Scientist: The target is a bacterial nucleotidyltransferase, with this sequence: MKTIDTTPLKRALDALKRSIAISIQYLRDEKASPDLKETLQAGVIQHFEFSYELSFKLLKRQLEHESSTPTLVDSFSFQELIREGAEKSYIKDAKKWLEYRHQRNLTSHVYREDYAKSVYKSAIEFYDDGYDLLTKLQARNK

The starting design is a 90-residue minibinder: DDDDDDEEEAEELESEILRILKVLLRVTRSVIMSAWNKADAAADDDDDDDDDEILDEFLRSEELESYWRSIDLFLDELAPLVAKAAAANN

Predicted complex (target, then binder):
Amino acid sequence: MKTIDTTPLKRALDALKRSIAISIQYLRDEKASPDLKETLQAGVIQHFEFSYELSFKLLKRQLEHESSTPTLVDSFSFQELIREGAEKSYIKDAKKWLEYRHQRNLTSHVYREDYAKSVYKSAIEFYDDGYDLLTKLQARNK
Amino acid sequence: DDDDDDEEEAEELESEILRILKVLLRVTRSVIMSAWNKADAAADDDDDDDDDEILDEFLRSEELESYWRSIDLFLDELAPLVAKAAAANN
Repeated sequence: MKTIDTTPLKRALDALKRSIAISIQYLRDEKASPDLKETLQAGVIQHFEFSYELSFKLLKRQLEHESSTPTLVDSFSFQELIREGAEKSYIKDAKKWLEYRHQRNLTSHVYREDYAKSVYKSAIEFYDDGYDLLTKLQARNK
Repeated sequence: DDDDDDEEEAEELESEILRILKVLLRVTRSVIMSAWNKADAAADDDDDDDDDEILDEFLRSEELESYWRSIDLFLDELAPLVAKAAAANN
């Protein structure tokens, strides 16, 4: 009976939360240098990228482990995996998780300011949904 | 009493914060590339089974554990500096 180690996801989400908290404090400061604001945002975006990828990988593993047909789950497209995750109550809102994937795909283009701002906003929203998934994975892997 | 000293202190704080942030960004990018680029390069021709083994090895690696320690140190150092810099700008 193999369980999934959820600790890496917890650590990634904790780092994301801390980076958001630090960035928000400084981004409110209208006198803060633009270079520093941009660099703080970049840090949050990187933690979002890491947290999202771990979330996706662990969700896939969980669904494979509990499936009677793991090779079928292994072949799922992203959309199929998210739908299955929502059906199994791991994911509260499939539409938001599809949007997080779109935002994750923008992370290689955040040299554009409009993309960086969009991803940064999604990273803040993602923390709550990523932590919700973590909690459900932890409950199934005691 | 001298506003120039306060501005010089604020500039020094922002420079130190920026230095720490740039190191943090470089370390985090390196870890992300290690986690996914190794998996992508090794498993693109195959089923996800090889990807899972490579990812499991990475998740247990000393590289990732060192990264967690570095992140904690960087964020612990950043938080009070950012708070001090924000207060100085008020």

Colleague: All the structures and binding outcomes here are computed predictions, not assay measurements.

Scientist: Tell me what valine in place of the binder's Leu21, with lysine in place of Asn89, does to predicted affinity.

Colleague: Lowers it. In the first helix, Val21 still touches the target's Thr39 and Leu40. At the end of the third, Lys89 trades asparagine's hydrogen bonds to target Asp29 and Lys31 for a salt bridge with Asp29. Either replacement could be responsible, and the starting design remains the parent sequence.

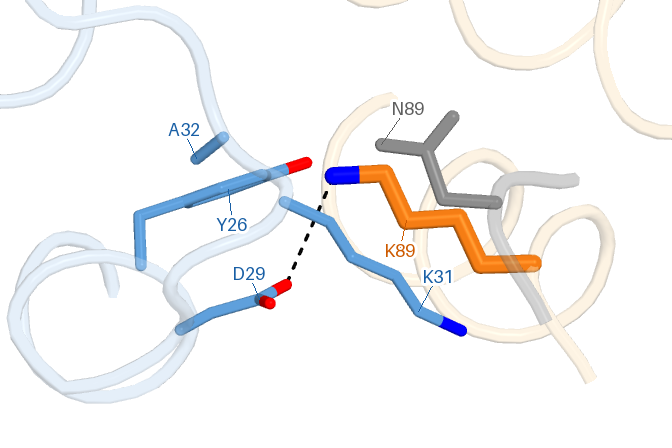
Lysine in place of Asn89 near target Asp29 and Lys31, with the old side chain gray, the new one orange and target residues blue. Only one of the repeated predictions is pictured each time, with dashes for its possible hydrogen bonds; the discussion ignores those that don't recur across predictions.

Scientist: Assuming a candidate with valine in place of Leu59 were built, would it outbind the parent sequence?

Colleague: Probably not; it is predicted to fall far short. This second-helix position keeps its contact with the target's Pro8, but binder Ile71 loses target His47. The shorter, branched valine may unsettle the helices, though the contacts hardly explain so large a drop.

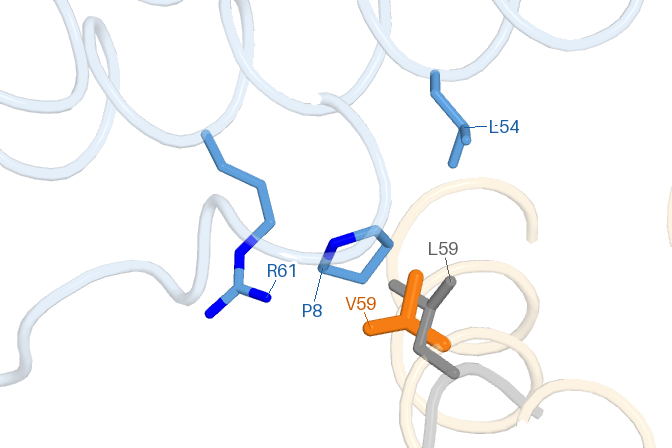
Valine in place of Leu59, with target Pro8, Leu54 and Arg61.

Scientist: Is the interaction likely to be reinforced by valines in place of both Trp68 and Asp72?

Colleague: No, likely badly undermined, and no reliable complex is predicted. In the parent's third helix, Trp68 lies against the target's Arg11, Ala12 and Phe50, while Asp72 pairs with Arg18. Valine offers neither a broad ring nor a charge.

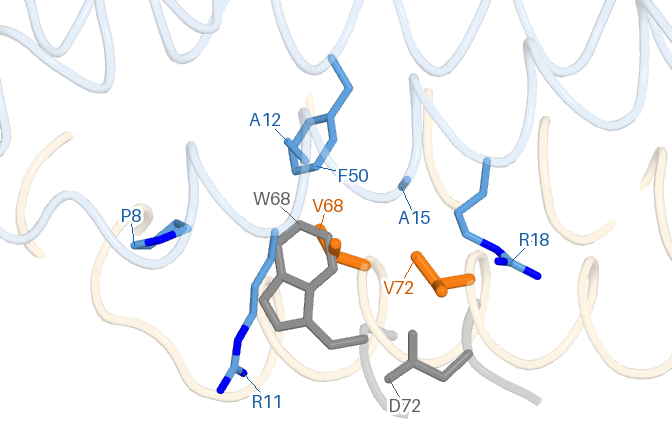
Valines in place of Trp68 and Asp72, with target Arg11, Ala12, Arg18 and Phe50.

Scientist: What do aspartate in place of Glu65 and glutamine in place of Ile71 do to affinity?

Colleague: They lower it in the prediction. Both sit in the third helix. The shorter Asp65 loses the salt bridge to target Arg11, while Gln71 replaces nonpolar contact with target His47 by a hydrogen bond. Binder Asp72 also loses its bridge to Arg18. New contacts with the target's Phe50 and Ala15 apparently don't compensate.

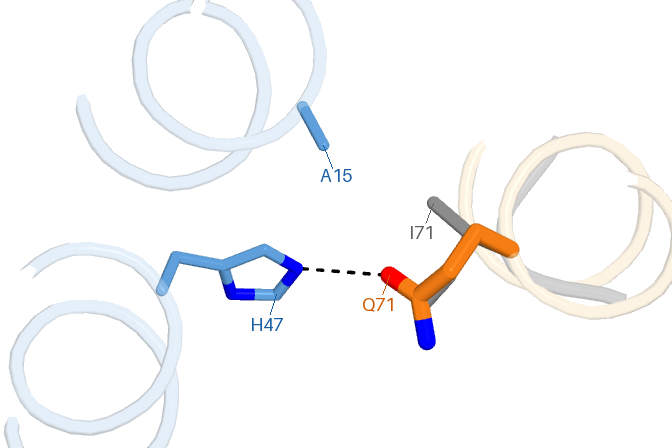
Glutamine in place of Ile71, with target Ala15 and His47.

Scientist: Would a candidate with tyrosine in place of Leu25 and phenylalanine in place of Leu78 beat the parent sequence?

Colleague: Probably not; it is predicted to be far weaker, with no dependable binding position. Leu25, in the first helix, rests against target Ala42 and Gln46, and Leu78, in the third, only grazes Ile22. Either ring might crowd its surroundings.

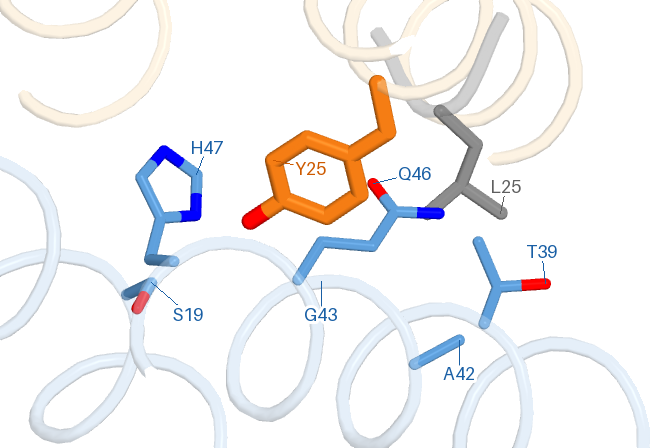
Tyrosine in place of Leu25, with target Ala42, Gly43 and Gln46.

Scientist: Is binding likely to be reinforced by valine in place of Trp68 alone?

Colleague: No, likely severely undermined, again without a trustworthy complex. So this replacement is damaging even with Asp72 intact. Valine is presumably too small to cover the target's Arg11, Ala12 and Phe50.

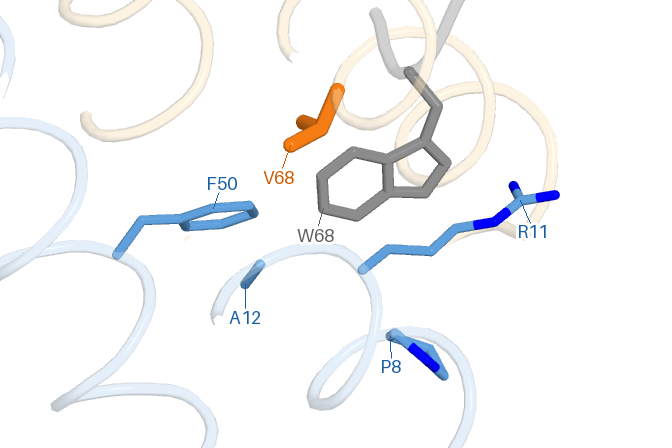
Valine in place of Trp68, laid onto the earlier design's pose, with target Arg11, Ala12 and Phe50.

Scientist: Tell me what proline in place of Ala86 does to predicted affinity.

Colleague: Reduces it. Ala86, late in the third helix, skims the target's Tyr26 and Asp29. Proline touches Lys31, but binder Asn89 loses its hydrogen bond to Asp29, and Ile17 and Ala79 lose nonpolar contacts. Proline cannot donate a backbone hydrogen bond, so it may distort the helix.

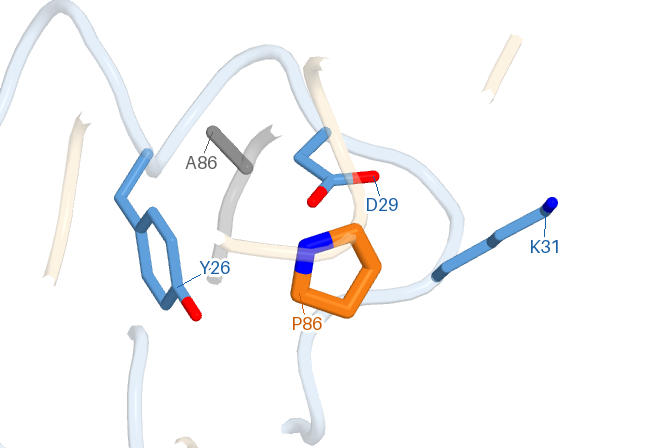
Proline in place of Ala86, with target Tyr26, Asp29 and Lys31.

Scientist: With lysine in place of Glu14 and phenylalanine in place of Leu18, would the candidate bind better?

Colleague: Probably not; it is expected to fall well behind. Lys14 gives up glutamate's hydrogen bond to target Tyr26 and finds no lasting partner. Phe18 keeps the target's Leu36 but loses Asp35 and Thr39. Binder Ile17 and Leu21 lose their contacts too, suggesting that this stretch of the first helix shifts.

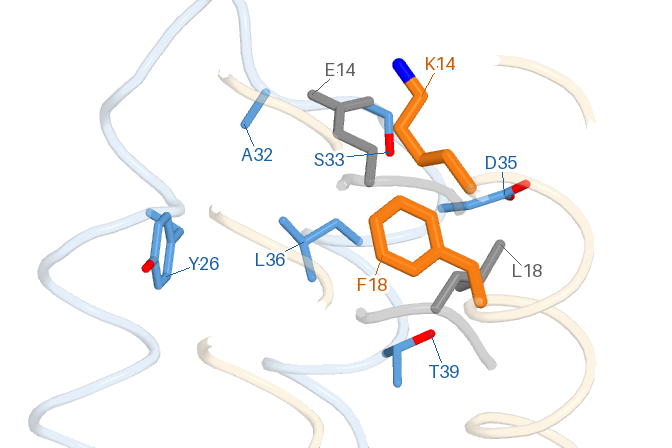
Lysine in place of Glu14 and phenylalanine in place of Leu18, with target Tyr26, Asp35, Leu36 and Thr39.

Scientist: Is the interaction likely to be strengthened by glutamate in place of Asp76?

Colleague: No, likely weakened. Asp76, in the third helix, forms a salt bridge with the target's Arg18, whereas glutamate makes no persistent contact. The charge is identical, so the extra length probably misplaces it.

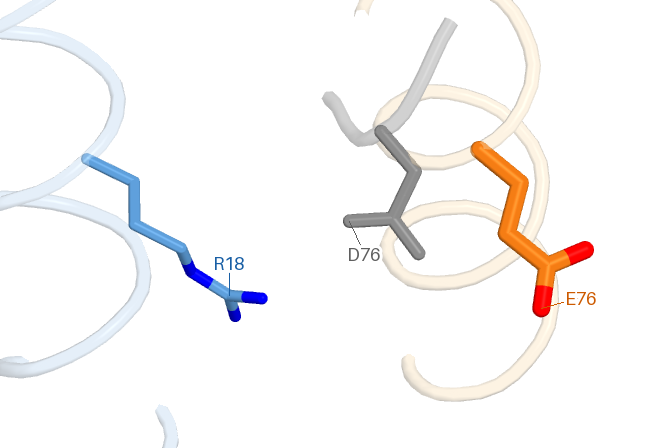
Glutamate in place of Asp76, with target Arg18.

Scientist: What happens to affinity with valine in place of Leu25 and glycine in place of Leu59?

Colleague: It is predicted to drop sharply, and the binder can't be placed with confidence. These leucines meet the target's Gln46 and Pro8, respectively. Since even valine at 59 is costly, glycine there is a plausible cause, though the pair doesn't isolate it.

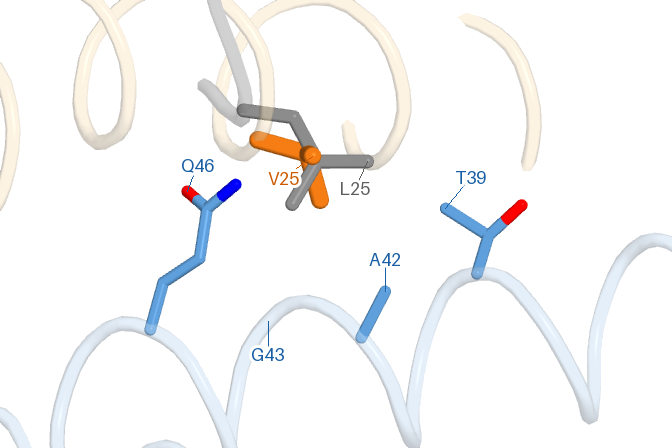
Valine in place of Leu25, with target Ala42, Gly43 and Gln46.

Scientist: Assuming tyrosine in place of Leu18 and arginine in place of Asn89, would the candidate beat the parent sequence?

Colleague: Probably not; they're predicted to be even. Tyr18 preserves leucine's contacts with target Asp35, Leu36 and Thr39, so a ring can fit there. Arg89 loses asparagine's hydrogen bonds and only brushes the target. The parent is still the starting design.

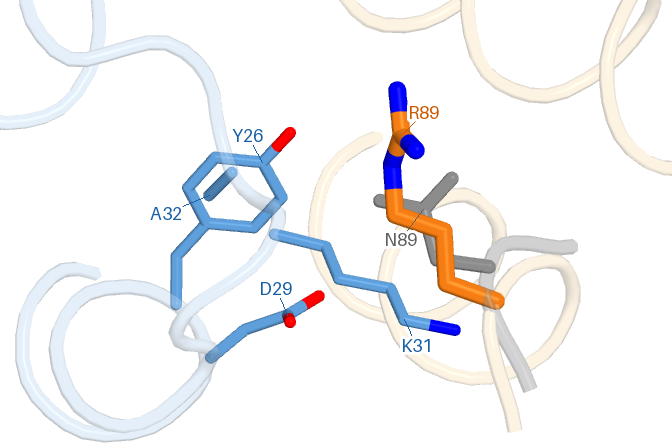
Arginine in place of Asn89, with target Tyr26, Asp29 and Lys31.

Scientist: Is binding likely to be reinforced by alanines in place of Leu24 and Asp47?

Colleague: No, likely greatly undermined, with no credible complex. Leu24, in the first helix, scarcely reaches target Gln46, and Asp47, in a loop, has no regular partner. The contacts don't explain this; the binder's own fold may suffer.

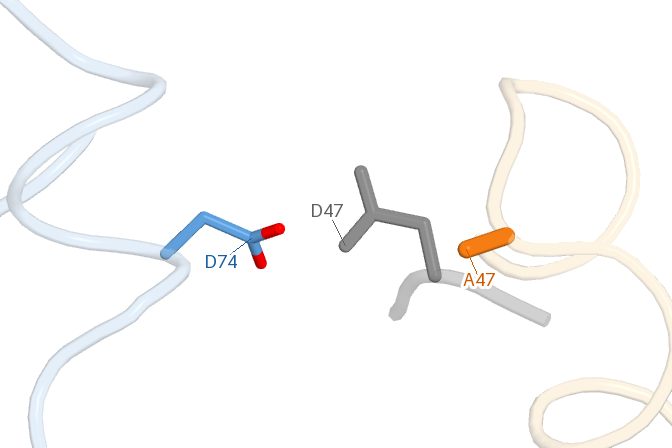
Alanine in place of Asp47, laid onto the earlier design's pose, with target Asp74.

Scientist: Tell me what alanine in place of Glu8, with phenylalanine in place of Trp68, does to predicted affinity.

Colleague: Raises it, and this candidate becomes the parent sequence. Position 8, in the binder's first helix, has no stable target contact either way. Phe68 keeps the target's Arg11, Ala12 and Phe50 and adds Pro8. Binder Leu64 also reaches Pro8, and Val31 and Tyr67 reach Phe50, although Asp72 loses its bridge to Arg18. A smaller ring may seat more snugly while covering what valine cannot, but Ala8 could contribute too.

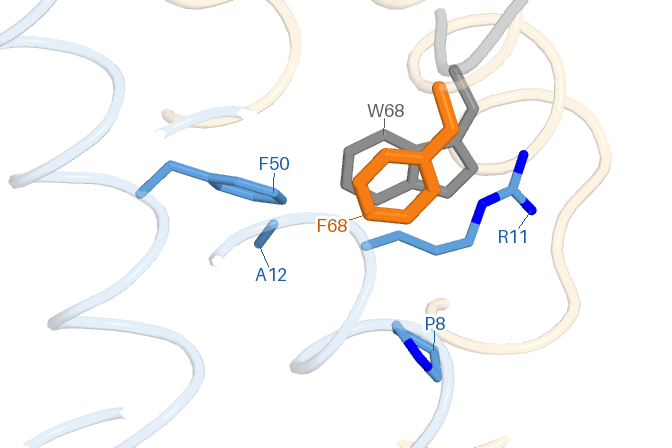
Phenylalanine in place of Trp68, with target Pro8, Arg11, Ala12 and Phe50.

Scientist: Would methionine in place of Phe58 and asparagine in place of Leu78 outdo this new parent?

Colleague: Probably not; predicted binding is far poorer, and the arrangement is uncertain. Phe58, in the second helix, lightly touches target Phe50, and Leu78 now rests against Ile22. Losing a ring or putting a polar amide into nonpolar surroundings could each hurt.

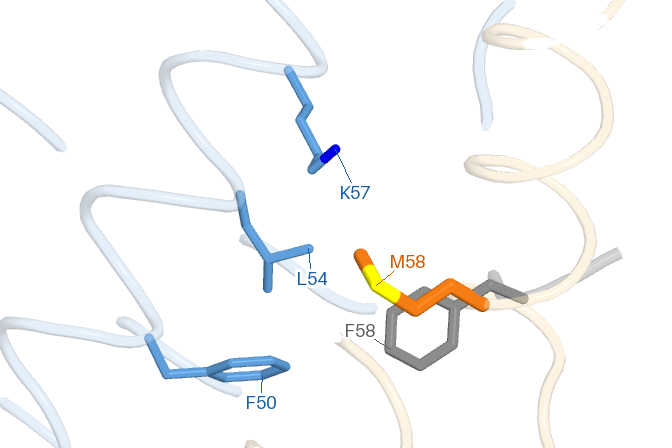
Methionine in place of Phe58, with target Phe50, Leu54 and Lys57.

Scientist: Is the interaction likely to be reinforced by serine in place of Asp48?

Colleague: No, likely left as is. Either residue at this second-helix position only skirts the target's Asp74, so removing the negative charge seems to gain little. The replacement isn't kept.

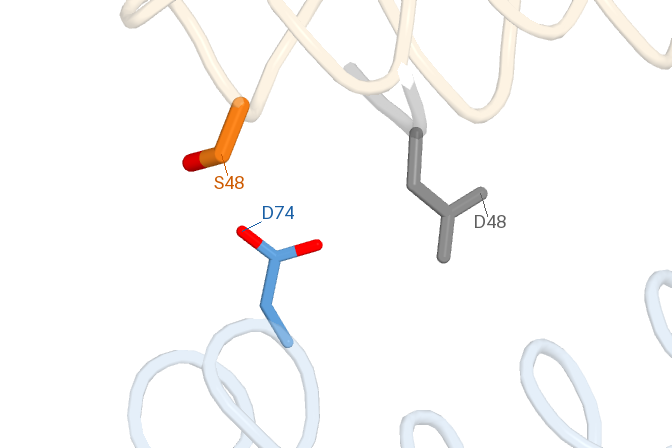
Serine in place of Asp48 near target Asp74, with the old binder laid onto the new pose.

Scientist: What does arginine in place of Trp36 do to affinity?

Colleague: It raises predicted affinity. Trp36, in the first helix, lies against the target's Phe50, Glu53 and Lys57. Arginine gives up Phe50 and Lys57 but forms salt bridges with Glu49 and Glu53. Matching that acidic patch apparently outweighs both the lost ring and the nearby positive charge of target Arg104. Arg36 joins Ala8 and Phe68 in the parent sequence.

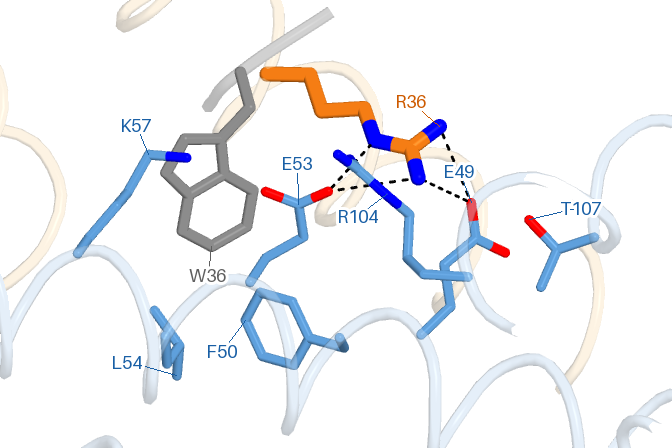
Arginine in place of Trp36, with target Glu49, Phe50, Glu53 and Arg104.

Scientist: Would a candidate with only arginine in place of Asn89 beat that parent?

Colleague: Probably not; they're expected to be level. Arg89 still touches target Lys31 but loses the hydrogen bond to Asp29, while binder Glu14 switches its hydrogen bond from target Ser33 to Tyr26. This helix tip seems tolerant, and Asn89 stays.

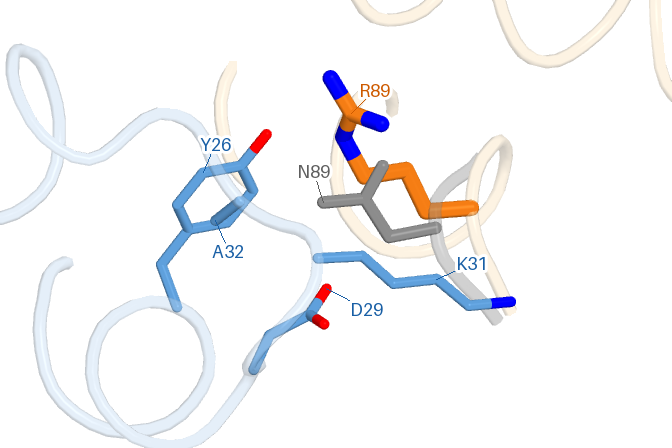
Arginine in place of Asn89, with target Tyr26, Asp29 and Lys31.

Scientist: Is binding likely to be reinforced by glycine in place of Leu25 and serine in place of Asp48?

Colleague: No, likely unchanged, so neither is kept. Gly25 loses leucine's side-chain contacts with target Ala42 and Gln46 but retains the backbone hydrogen bond to Gln46. Ser48 removes a like-charge approach to target Asp74. Leucine appears dispensable here, so the earlier losses involving position 25 may reflect awkward side-chain shapes or the accompanying replacements.

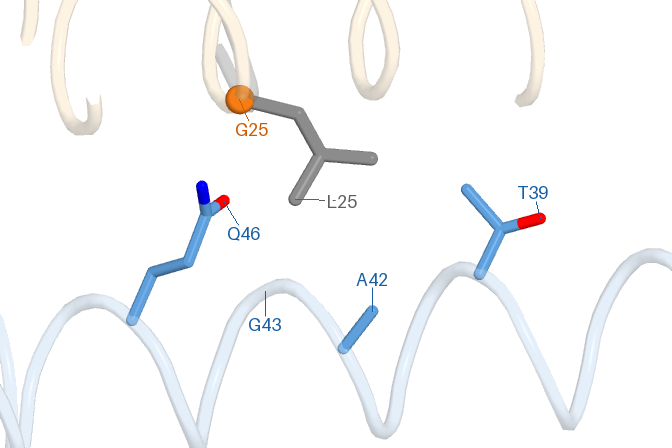
Glycine in place of Leu25, with target Ala42, Gly43 and Gln46.

Scientist: Tell me what serine in place of Arg29, with glutamate in place of Arg69, does to predicted affinity.

Colleague: Leaves it about the same. Ser29, in the first helix, loses the salt bridge to target Glu49, perhaps tolerably because the parent's Arg36 also pairs with it. Position 69, in the third, hardly meets target Arg11 with either charge. The parent stands.

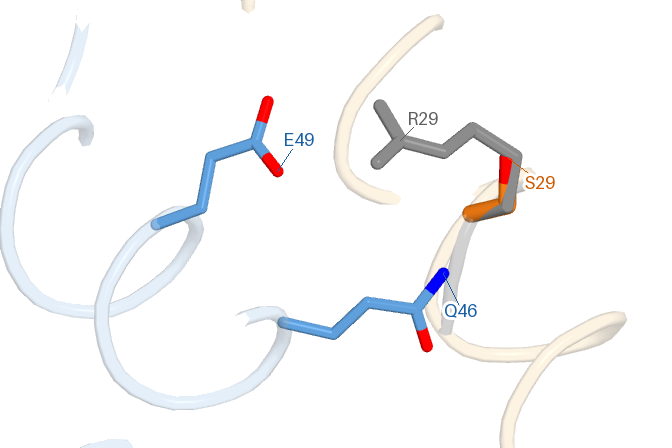
Serine in place of Arg29, with target Gln46 and Glu49.

Scientist: Which design comes out best overall?

Colleague: The one carrying Ala8, Arg36 and Phe68, which has a confidently modelled interface and far better predicted binding than the start: DDDDDDEAEAEELESEILRILKVLLRVTRSVIMSARNKADAAADDDDDDDDDEILDEFLRSEELESYFRSIDLFLDELAPLVAKAAAANN

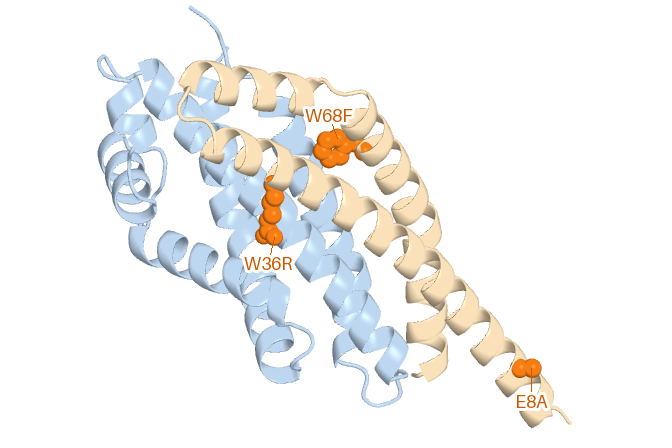
The final complex, with the target pale blue, the binder pale orange and side chains that differ from the start as orange spheres.

Scientist: So what does this target want from a binder?

Colleague: The predictions favor nonpolar coverage around the target's Phe50 and Pro8, with an aromatic ring at binder position 68 and leucine at 59. Phenylalanine at 68 belongs to the best design, although it arrives together with Ala8. Binder Val31, Ile32, Phe58, Leu64 and Tyr67 also surround Phe50. Farther along, binder Ile17, Leu18 and Leu21 cover target Leu36, Thr39 and Leu40, while Leu75, Leu78, Ala79 and Val82 cover Ile22.

They also favor well-placed opposite charges: arginine at binder position 36 for target Glu49 and Glu53, and aspartate rather than glutamate at 76 for Arg18. Glu65 pairs with target Arg11, and Asp52 and Asp56 with Arg61, though those contributions aren't isolated. Binder positions 29, 48, 69 and 89 look more forgiving.

The predictions argue against valine at 59 or 68 and proline at 86. They also suggest caution with Leu24, Phe58 and Leu78, since paired replacements involving them are very costly despite their modest contact with the target.